# Reshaping a minibinder for a Thermofilum Gins51 domain

The target is the Gins51 C-terminal domain-containing protein from Thermofilum.

Target sequence: MSSSQVQSVLSRELLSSELEPLEKDFYKKALQAVKEAERAGDRVTAELLKNSVRLLFLLRLQKELRRVAEGEDVPQNIPEEEKAVIDFVRGVLSSLGEPSAAAEKQVKLQTLEESAPEARREEGVLVAFLKPYPRIVDKGLTLGPFKAGDVARIPKRIAEELSKENYVEVIG

Starting binder: SVEEMIETKRMIIARFRELVPLLRGVLRSLKPSEVESRRKVKKFISFVKSDIRKLEDQVAALQ

In silico complex, binder last:
């Protein structure tokens, strides 16, 4: 494992939304390379490699946790250390009962993140769900599924439709 | 180039800033009785924010 190999992976991970397959022992091998550089007295290589590995881990974790929060699959070809964090997060979210609970958390997180850019011509409206509602697919937008008590930002026209039938209460 | 270094660091900062609210969501999902798990998540959030600050300082030093 060389620092140039780690830098190449880091560059691809930074520029892409996809996860590159990495061996289960990727970080163990990288740590071994750090130790070898330290033994050789090459502190510059050791420090560069340590920093690159840390940055790579955090970049990959952001992609993985976003996928978990959105209810998407995470590729199986990932290092053991990443799998351990993902399994922990899935355990936390499953204690809320269902994959729809994970989707509810994703919707709240997405609402915060999506508010920075105005993404739709219609105003997004913050609503609280009074009753469960299945997944909504509208003009390429996928929302839900939702449970009673969920809070989400949804397009105004959808909020109006659901409000007429007492599925939501507008809270914004 | 210095400009490329600055741009790369800013891209990393933006990605780490997206990670923080995801981790805060995990923290909010943990029950108060899950003390150790909450401590670990809080520590991880602090670690990510420290890296953001270090990267911001590095960008400022290059300008």
């Amino acid at each position: 494992m060389s620092s140039s190999q780690v830098q190449s992976v880091l560059s691809r991970e930074l520029l892409s939304s996809e996860l590159e397959p990495l061996e289960k022992d990727f970080y163990k091998k990288a740590l071994q390379a750090v130790k070898e550089a330290e033994r050789a007295g090459d502190r510059v290589t050791a420090e560069l490699l340590k920093n690159s590995v840390r940055l790579l881990f955090l970049l990959r974790l952001q992609k993985e946790l976003r996928r978990v929060a959105e209810g998407e699959d995470v590729p199986q070809n990932i290092p053991e250390e990443e799998k351990a964090v993902i399994d922990f997060v899935r355990g936390v979210l499953s204690s809320l009962g269902e994959p729809s609970a994970a989707a509810e958390k994703q919707v709240k997180l997405q609402t915060l993140e999506e508010s920075a850019p105005e993404a739709r011509r219609e105003e997004g409206v913050l609503v609280a769900f009074l009753k469960p509602y299945p997944r909504i697919v509208d003009k390429g937008l996928t929302l839900g599924p939702f449970k009673a008590g969920d809070v989400a930002r949804i397009p105004k026209r959808i909020a109006e439709e659901l409000s007429k039938e007492n599925y939501v209460e507008v809270i914004g | 180039s210095v400009e490329e270094m600055i741009e790369t660091k800013r891209m990393i900062i933006a990605r780490f800033r997206e990670l923080v609210p995801l981790l805060r969501g995990v923290l909010r999902s943990l029950k108060p009785s899950e003390v150790e798990s909450r401590r670990k998540v809080k520590k991880f959030i602090s670690f990510v924010k420290s890296d953001i600050r270090k990267l911001e300082d590095q960008v400022a030093a290059l300008q």

Every structure and outcome here is computed, so effects on binding are a model's plausible guesses rather than measurements.

## Step 1

With R15Q, F16T, P21M and S29E, the binder underperforms badly in silico. All four sit in its first helix, where R15 lies against target L59 and F16 against target L55, L58 and L59. P21 and S29 make little or no contact. The variant has no dependable pose, but a small, polar threonine is probably a poor cover for those leucines. The starting binder remains the working design.

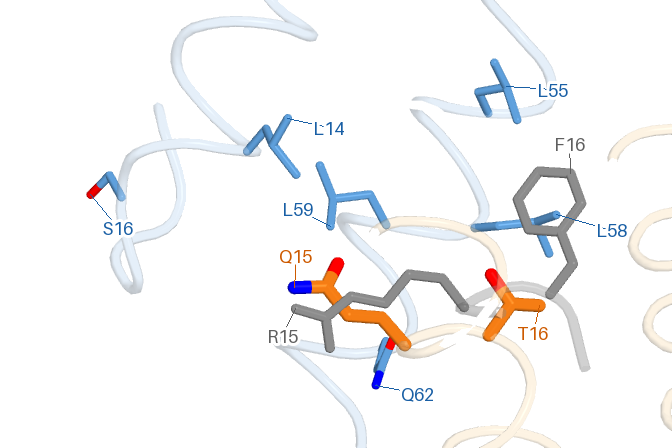
R15Q and F16T near target L55, L58 and L59, with old side chains in gray, new ones in orange and target residues in blue. In every panel, a dashed line is a polar contact in that particular model; the text goes by what most predictions agree on, which may be fewer bonds.

## Step 2

Pairing M11V with L19Q makes predicted affinity fall steeply. In the working design, M11 rests on target L14 and L19 on target Q62, both from the first helix. Valine shortens one hydrophobic side chain and glutamine makes the other polar. Either could explain why the model no longer places the binder with confidence.

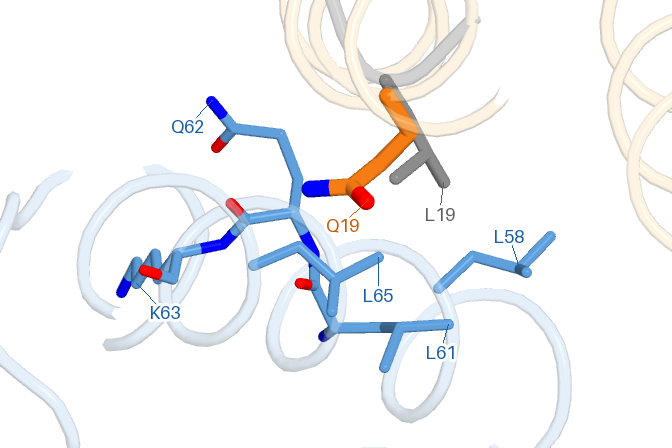
L19Q overlaid on the earlier pose, near target L58, L61 and Q62.

## Step 3

The combination F16Q, R28F, S29M and S37F is far inferior by the score. Binder R28 and S29 are at most marginal contacts, while S37, in the second helix, meets target F88. No reliable complex emerges. Hydrophobic additions elsewhere apparently cannot make up for a polar amide where F16 covered the target's leucines.

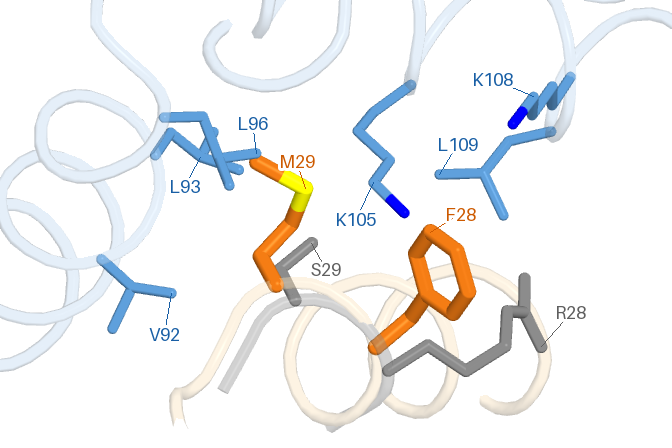
S29M and R28F overlaid on the earlier pose, near target V92, L93 and L96.

## Step 4

E18Q and L22P together send predicted affinity sharply down. Binder E18 hydrogen-bonds to target Q62, and L22 leans on target L65 and R66. Glutamine can still hydrogen-bond, so proline is the likelier cause of the unresolved pose: it removes the leucine and may bend the helix in the middle of its contact face.

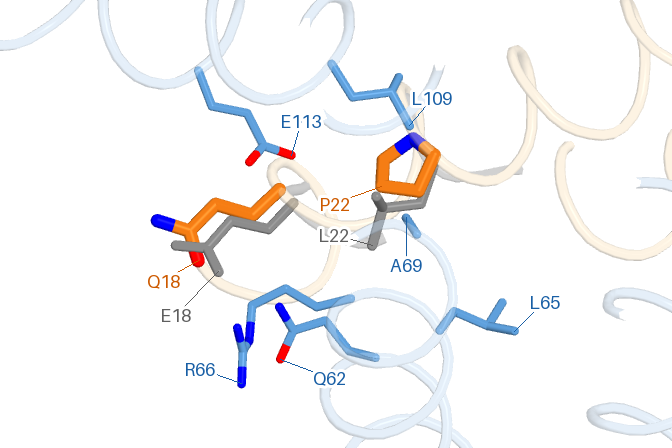
L22P and E18Q overlaid on the earlier pose, near target Q62, L65 and R66.

## Step 5

A variant carrying L19V, L30Q, V48K and D51E underperforms by a wide margin in silico. It shrinks binder L19 beside target Q62, makes loop residue L30 polar beside target V92, and puts a charge where V48 grazes target L58. It also lengthens D51, the salt-bridge partner of target R54. The pose is uncertain, though weaker hydrophobic packing is a plausible cause.

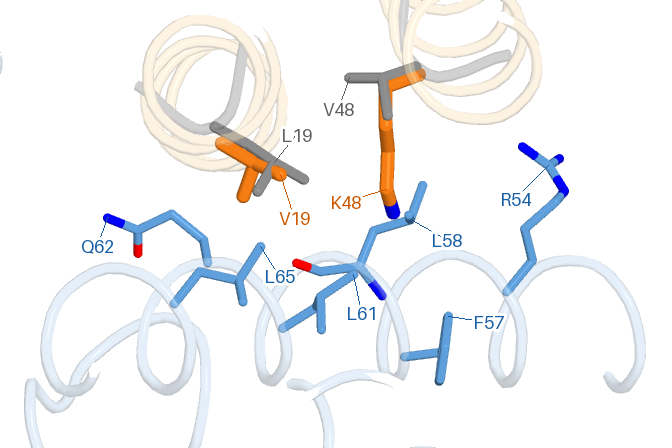
L19V and V48K overlaid on the earlier pose, near target L58, L61 and Q62.

## Step 6

Predicted affinity falls with I12K, R15Q, L19R and V26I. These first-helix positions meet target L14 and L55 (I12), L59 (R15), Q62 (L19), and V89 and V92 (V26). The model finds no convincing placement. V26I is conservative, so suspicion falls more on the charges replacing I12 and L19 along a largely oily surface. The working design is still the starting sequence.

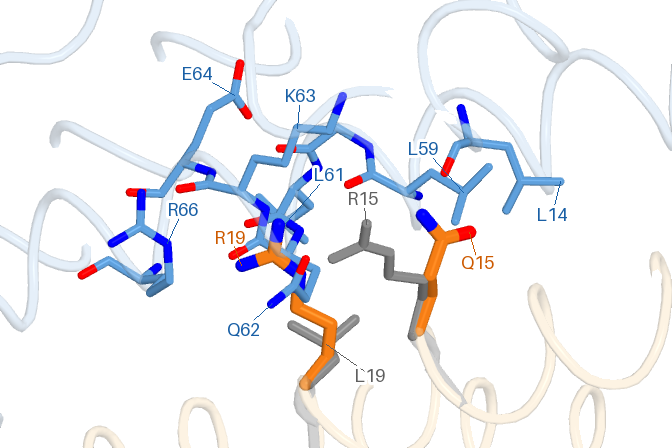
R15Q and L19R overlaid on the earlier pose, near target L59, Q62 and K63.

## Step 7

With P21W and D51P, the binder outperforms the working design by a wide margin in silico. P21 had no stable partner, but W21 reaches from the first helix to target Y133, L162, E165 and Y167. In the second helix, P51 gives up the salt bridge to target R54 and only brushes R54, L55 and L58.

The pose shifts as well. Binder L19 gains target L58, R28 forms a salt bridge with target E161, and S29 hydrogen-bonds to the backbone of target R135. The broad tryptophan ring seems the likelier source of the gain, perhaps helped by removing a proline from that helix, though neither replacement is tested alone. Both enter the working design.

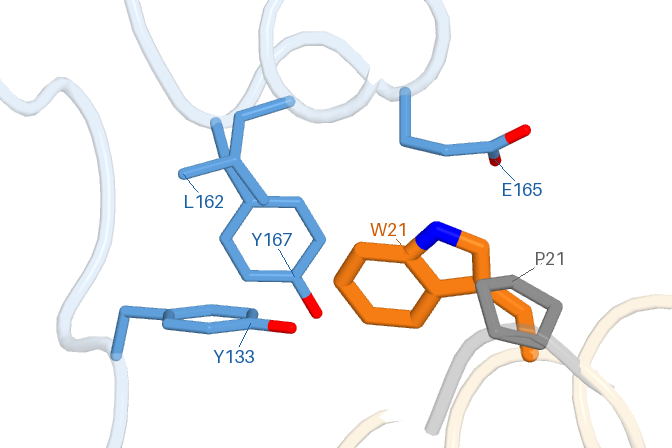
P21W among target Y133, L162, E165 and Y167, with the old binder overlaid on the new pose.

## Step 8

M11L plus R15L is greatly inferior by the score. M11 lies on target L14. Binder R15 now hydrogen-bonds to the L14 backbone and to Q62 while packing along L59 and Q62, despite the like charge of target K63 nearby. Leucine cannot make those hydrogen bonds, which may be why the variant lacks a well-defined pose.

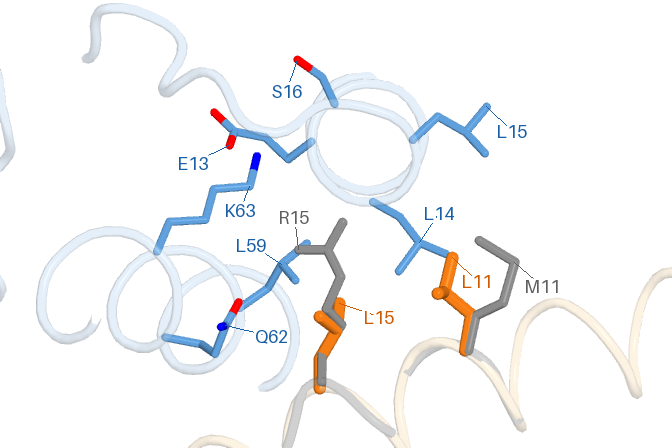
R15L and M11L overlaid on the earlier pose, near target L14, L59 and Q62.

## Step 9

L19M and K54M lower predicted affinity. Binder M19 keeps the leucine's contacts with target L58, L61 and Q62 and adds L65, while binder position 54 makes no lasting contact either way. Binder I12 gains target L59, but R15 loses its packing on L59, E18 on Q62 and L22 on R66. The longer methionine may improve its own reach at its neighbors' expense.

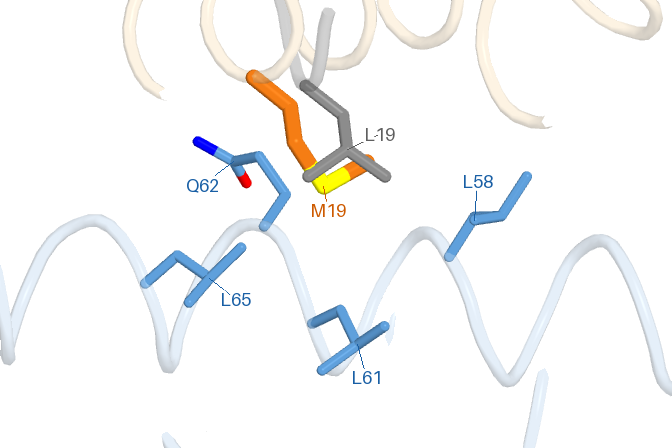
L19M against target L58, L61, Q62 and L65.

## Step 10

The set R15Q, R28F, E34L and S50A underperforms heavily in silico. Binder Q15 still touches target L59 but loses the hydrogen bonds to L14 and Q62. F28 loses both the salt bridge to target E161 and a backbone hydrogen bond with V137. Loop position 34 stays clear of the target, and A50 merely skims target R54.

Binder M11, W21 and S29 also lose their links to target L14, E165 and R135, respectively. The two arginines probably help hold opposite ends of the first helix in place.

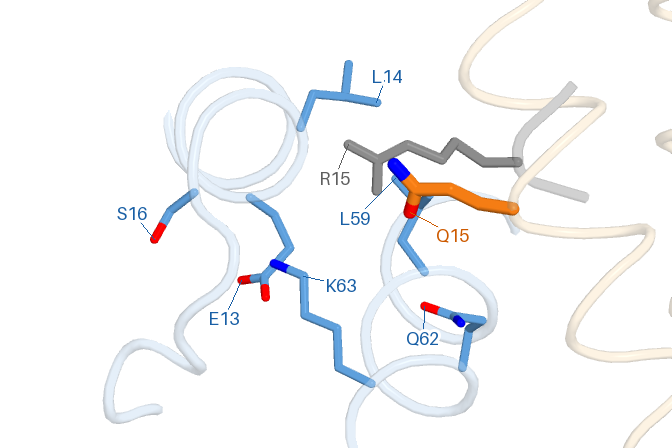
R15Q near target L14, L59 and Q62.

## Step 11

Introducing T8Y, L19N, S29M and F44L brings a large fall in predicted affinity. Binder T8 hardly meets target L14, but L19 and the second helix's F44 share target L58 and L61, and S29 bonds to the R135 backbone. With no trustworthy pose, one can only infer that asparagine and a smaller leucine cover that shared patch poorly, and that methionine cannot supply serine's hydroxyl.

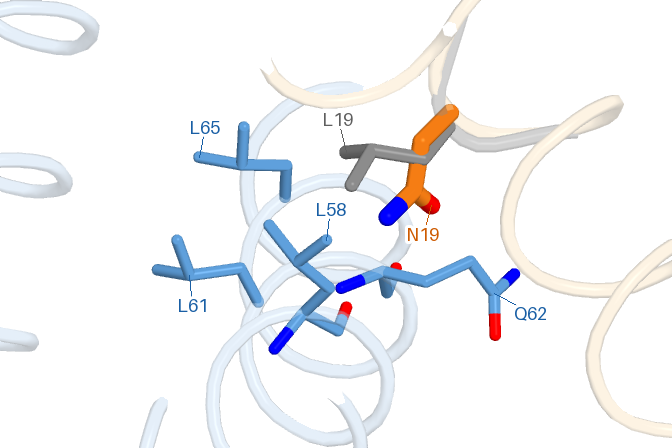
L19N overlaid on the earlier pose, near target L58, L61 and Q62.

## Step 12

By the score, F16W with K40V is much inferior. The binder adopts a different pose. Where F16 covered target L55, L58 and L59, W16 meets L58, L61, Q62 and L65 and hydrogen-bonds to the L58 backbone. Second-helix position 40, previously unengaged, now touches target L96. The larger ring may not fit phenylalanine's spot, and these new contacts bring no net benefit.

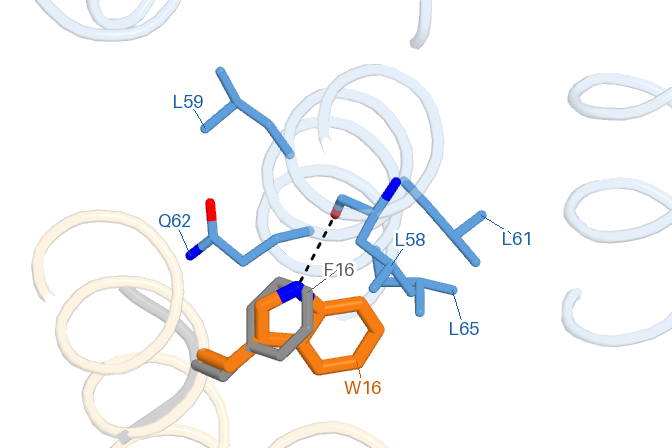
F16W near target L58, L61, Q62 and L65, with the old binder overlaid on the new pose.

## Step 13

E18Y, L19I, S29N and F44W cause predicted affinity to drop sharply. They alter binder residues that hydrogen-bond to target Q62 (E18) and R135 (S29), along with the pair covering target L58 and L61 (L19 and F44). The complex is too uncertain to read. That pair stays hydrophobic, so any fault there probably lies in shape.

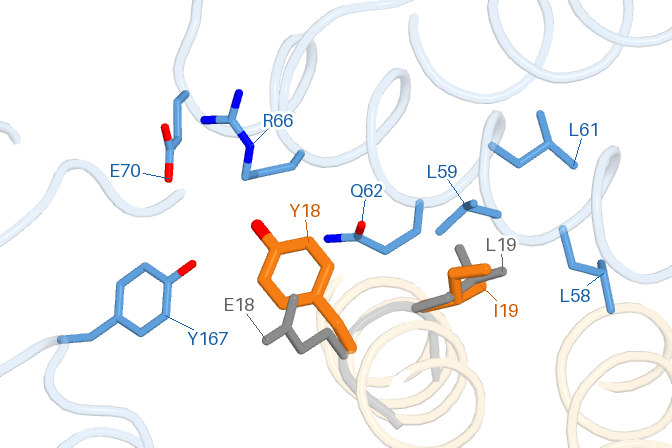
E18Y and L19I overlaid on the earlier pose, near target L58, L61 and Q62.

## Step 14

A binder with R15I and F44W underperforms severely in silico. Isoleucine cannot reproduce arginine's hydrogen bonds to target L14 and Q62, and tryptophan may crowd target L58 and L61, where F44 sits. The model settles on no clear pose, leaving both explanations open.

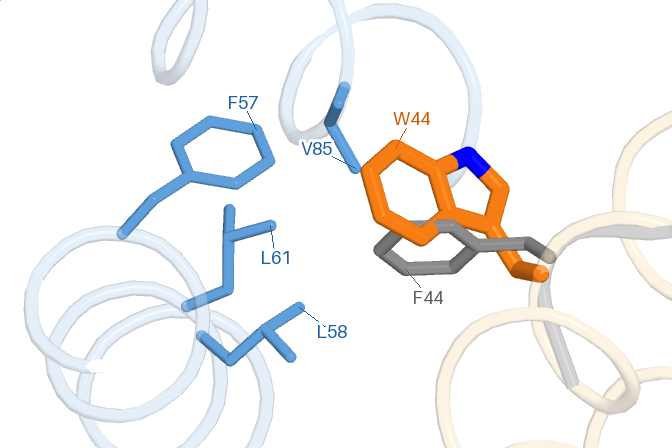
F44W overlaid on the earlier pose, near target F57, L58 and L61.

## Step 15

L19I and F47L yield a design far inferior by the score. Binder L19 contacts target L58, L61 and Q62, and F47, in the second helix, contacts target R54 and L58. Both replacements are hydrophobic, yet confidence in the pose is lost. Isoleucine's earlier branch point or the missing aromatic ring may spoil the fit around L58.

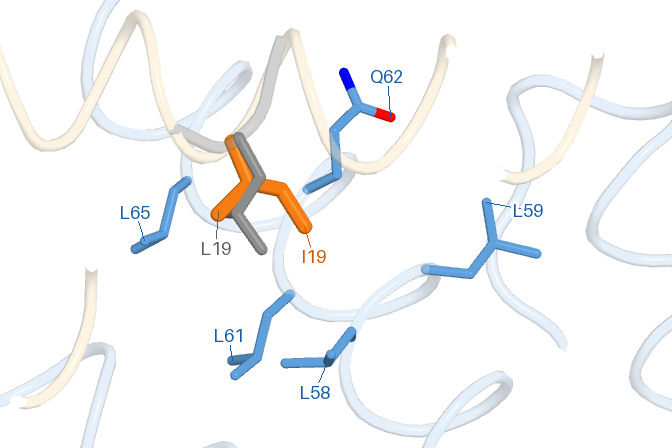
L19I overlaid on the earlier pose, near target L58, L61 and Q62.

## Step 16

Under I12M, L19A, V26F and K40E, predicted affinity plunges. Binder I12 touches target L14, while K40 has no regular partner. Alanine probably leaves a gap over target L58 and L61, and phenylalanine may be too bulky where V26 meets target V89 and V92. No credible pose is available to check either idea.

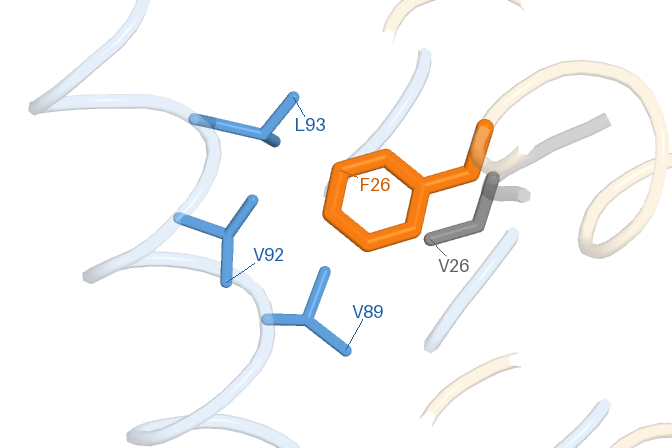
V26F near target V89, V92 and L93.

## Step 17

The aromatic replacements M11Y, R15Y, K31W and K40F underperform greatly in silico. Binder K31, in the loop, only grazes target R135, and K40 is unengaged, but M11 and R15 both meet target L14. The placement becomes unreliable. Tyrosines may crowd this site, and Y15 is unlikely to reproduce arginine's bridge from L14 to Q62. The working design remains that of step 7.

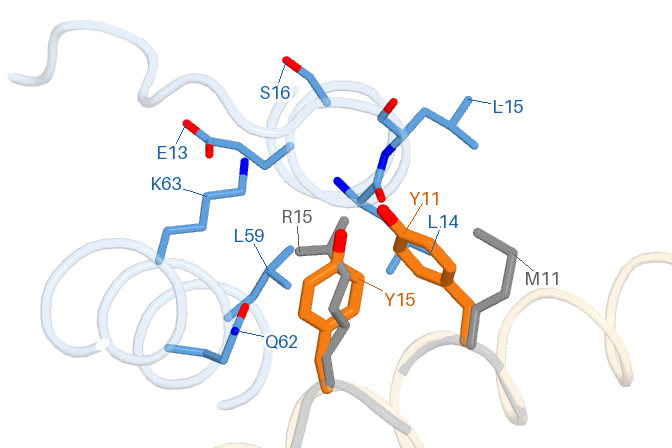
R15Y and M11Y overlaid on the earlier pose, near target L14, L59 and Q62.

## Step 18

With I12Y, K31R, S37D and P51N, predicted affinity rises. Binder I12 touched only target L14, whereas Y12 spreads across L10, L14 and L55. N51 packs against target R54 and L58, which the proline only brushed, and binder R15 adds a hydrogen bond to the backbone of target S16. D37 keeps the contact with target F88, and R31 sits close to the like-charged target R135.

Wider leucine coverage and a second helix freed of proline are plausible reasons, though no replacement is isolated. All four are carried forward.

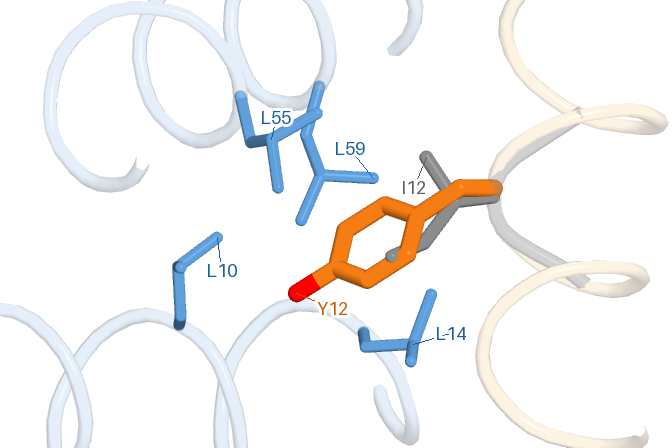
I12Y near target L10, L14, L55 and L59.

## Step 19

L30F together with V48R is far inferior by the score. Binder L30 rested on target V92 and V48 lightly touched target L58. The variant binds in another predicted pose, with F30 on target V44 and R48 hydrogen-bonded to target Q7 and S52. A long, charged side chain probably suits the L58 patch poorly, consistent with V48K in step 5. Neither replacement is kept.

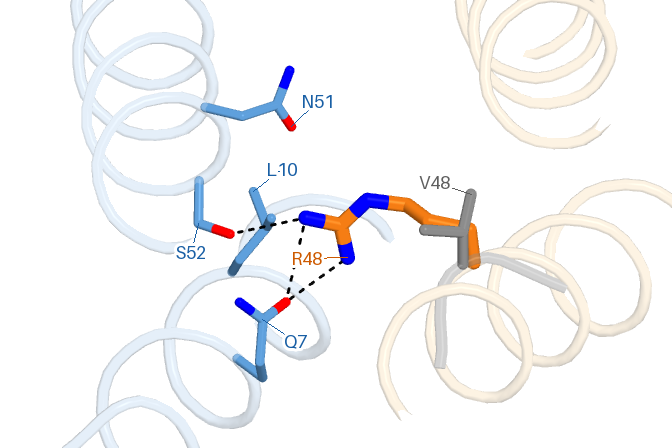
V48R near target Q7 and S52, with the old binder overlaid on the new pose.

## What this target wants

The best design comes from step 18. It carries I12Y, P21W, K31R, S37D and D51N, is far superior to the start by the score, and has a confidently predicted interface.

Final binder: SVEEMIETKRMYIARFRELVWLLRGVLRSLRPSEVEDRRKVKKFISFVKSNIRKLEDQVAALQ

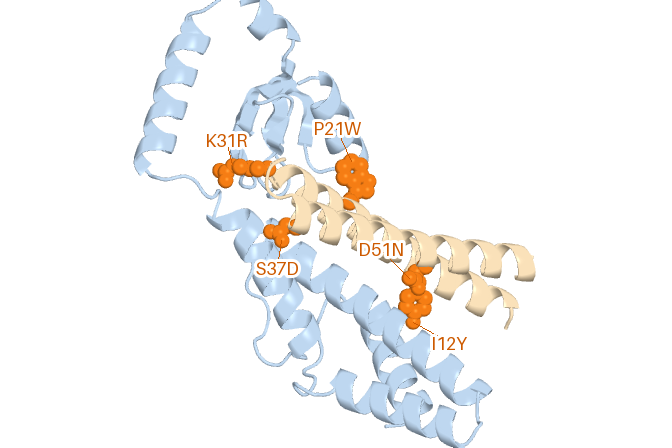
The final complex, with the target in pale blue, the binder in pale orange and side chains that differ from the start as orange spheres.

The predictions favor a closely fitted hydrophobic center, with binder F16, L19, F44 and F47 gathered around target L58. Binder M11 and Y12 cover the target's L14 end of the site. Medium-sized hydrophobic residues, L22, L23, V26, L30 and V41, continue across target L65, F88, V89 and V92. Large aromatics appear welcome at binder positions 12 and 21, although W21 retains only target E165 as a packing partner in the final model.

Around that center, the predictions favor hydrogen-bonding side chains: binder R15 for target Q62 and the L14 and S16 backbone, E18 for Q62, R28 for Y133, and S29 for the R135 backbone. A salt bridge from position 51 to target R54 appears dispensable.

They disfavor replacing binder R15, changing the size or polarity of F16, L19 or F44, putting proline at 22, and adding positive charge at 48. Even similar hydrophobic residues at 19 appear only in poorer designs. Because every step combines replacements, these preferences for individual positions remain inferences.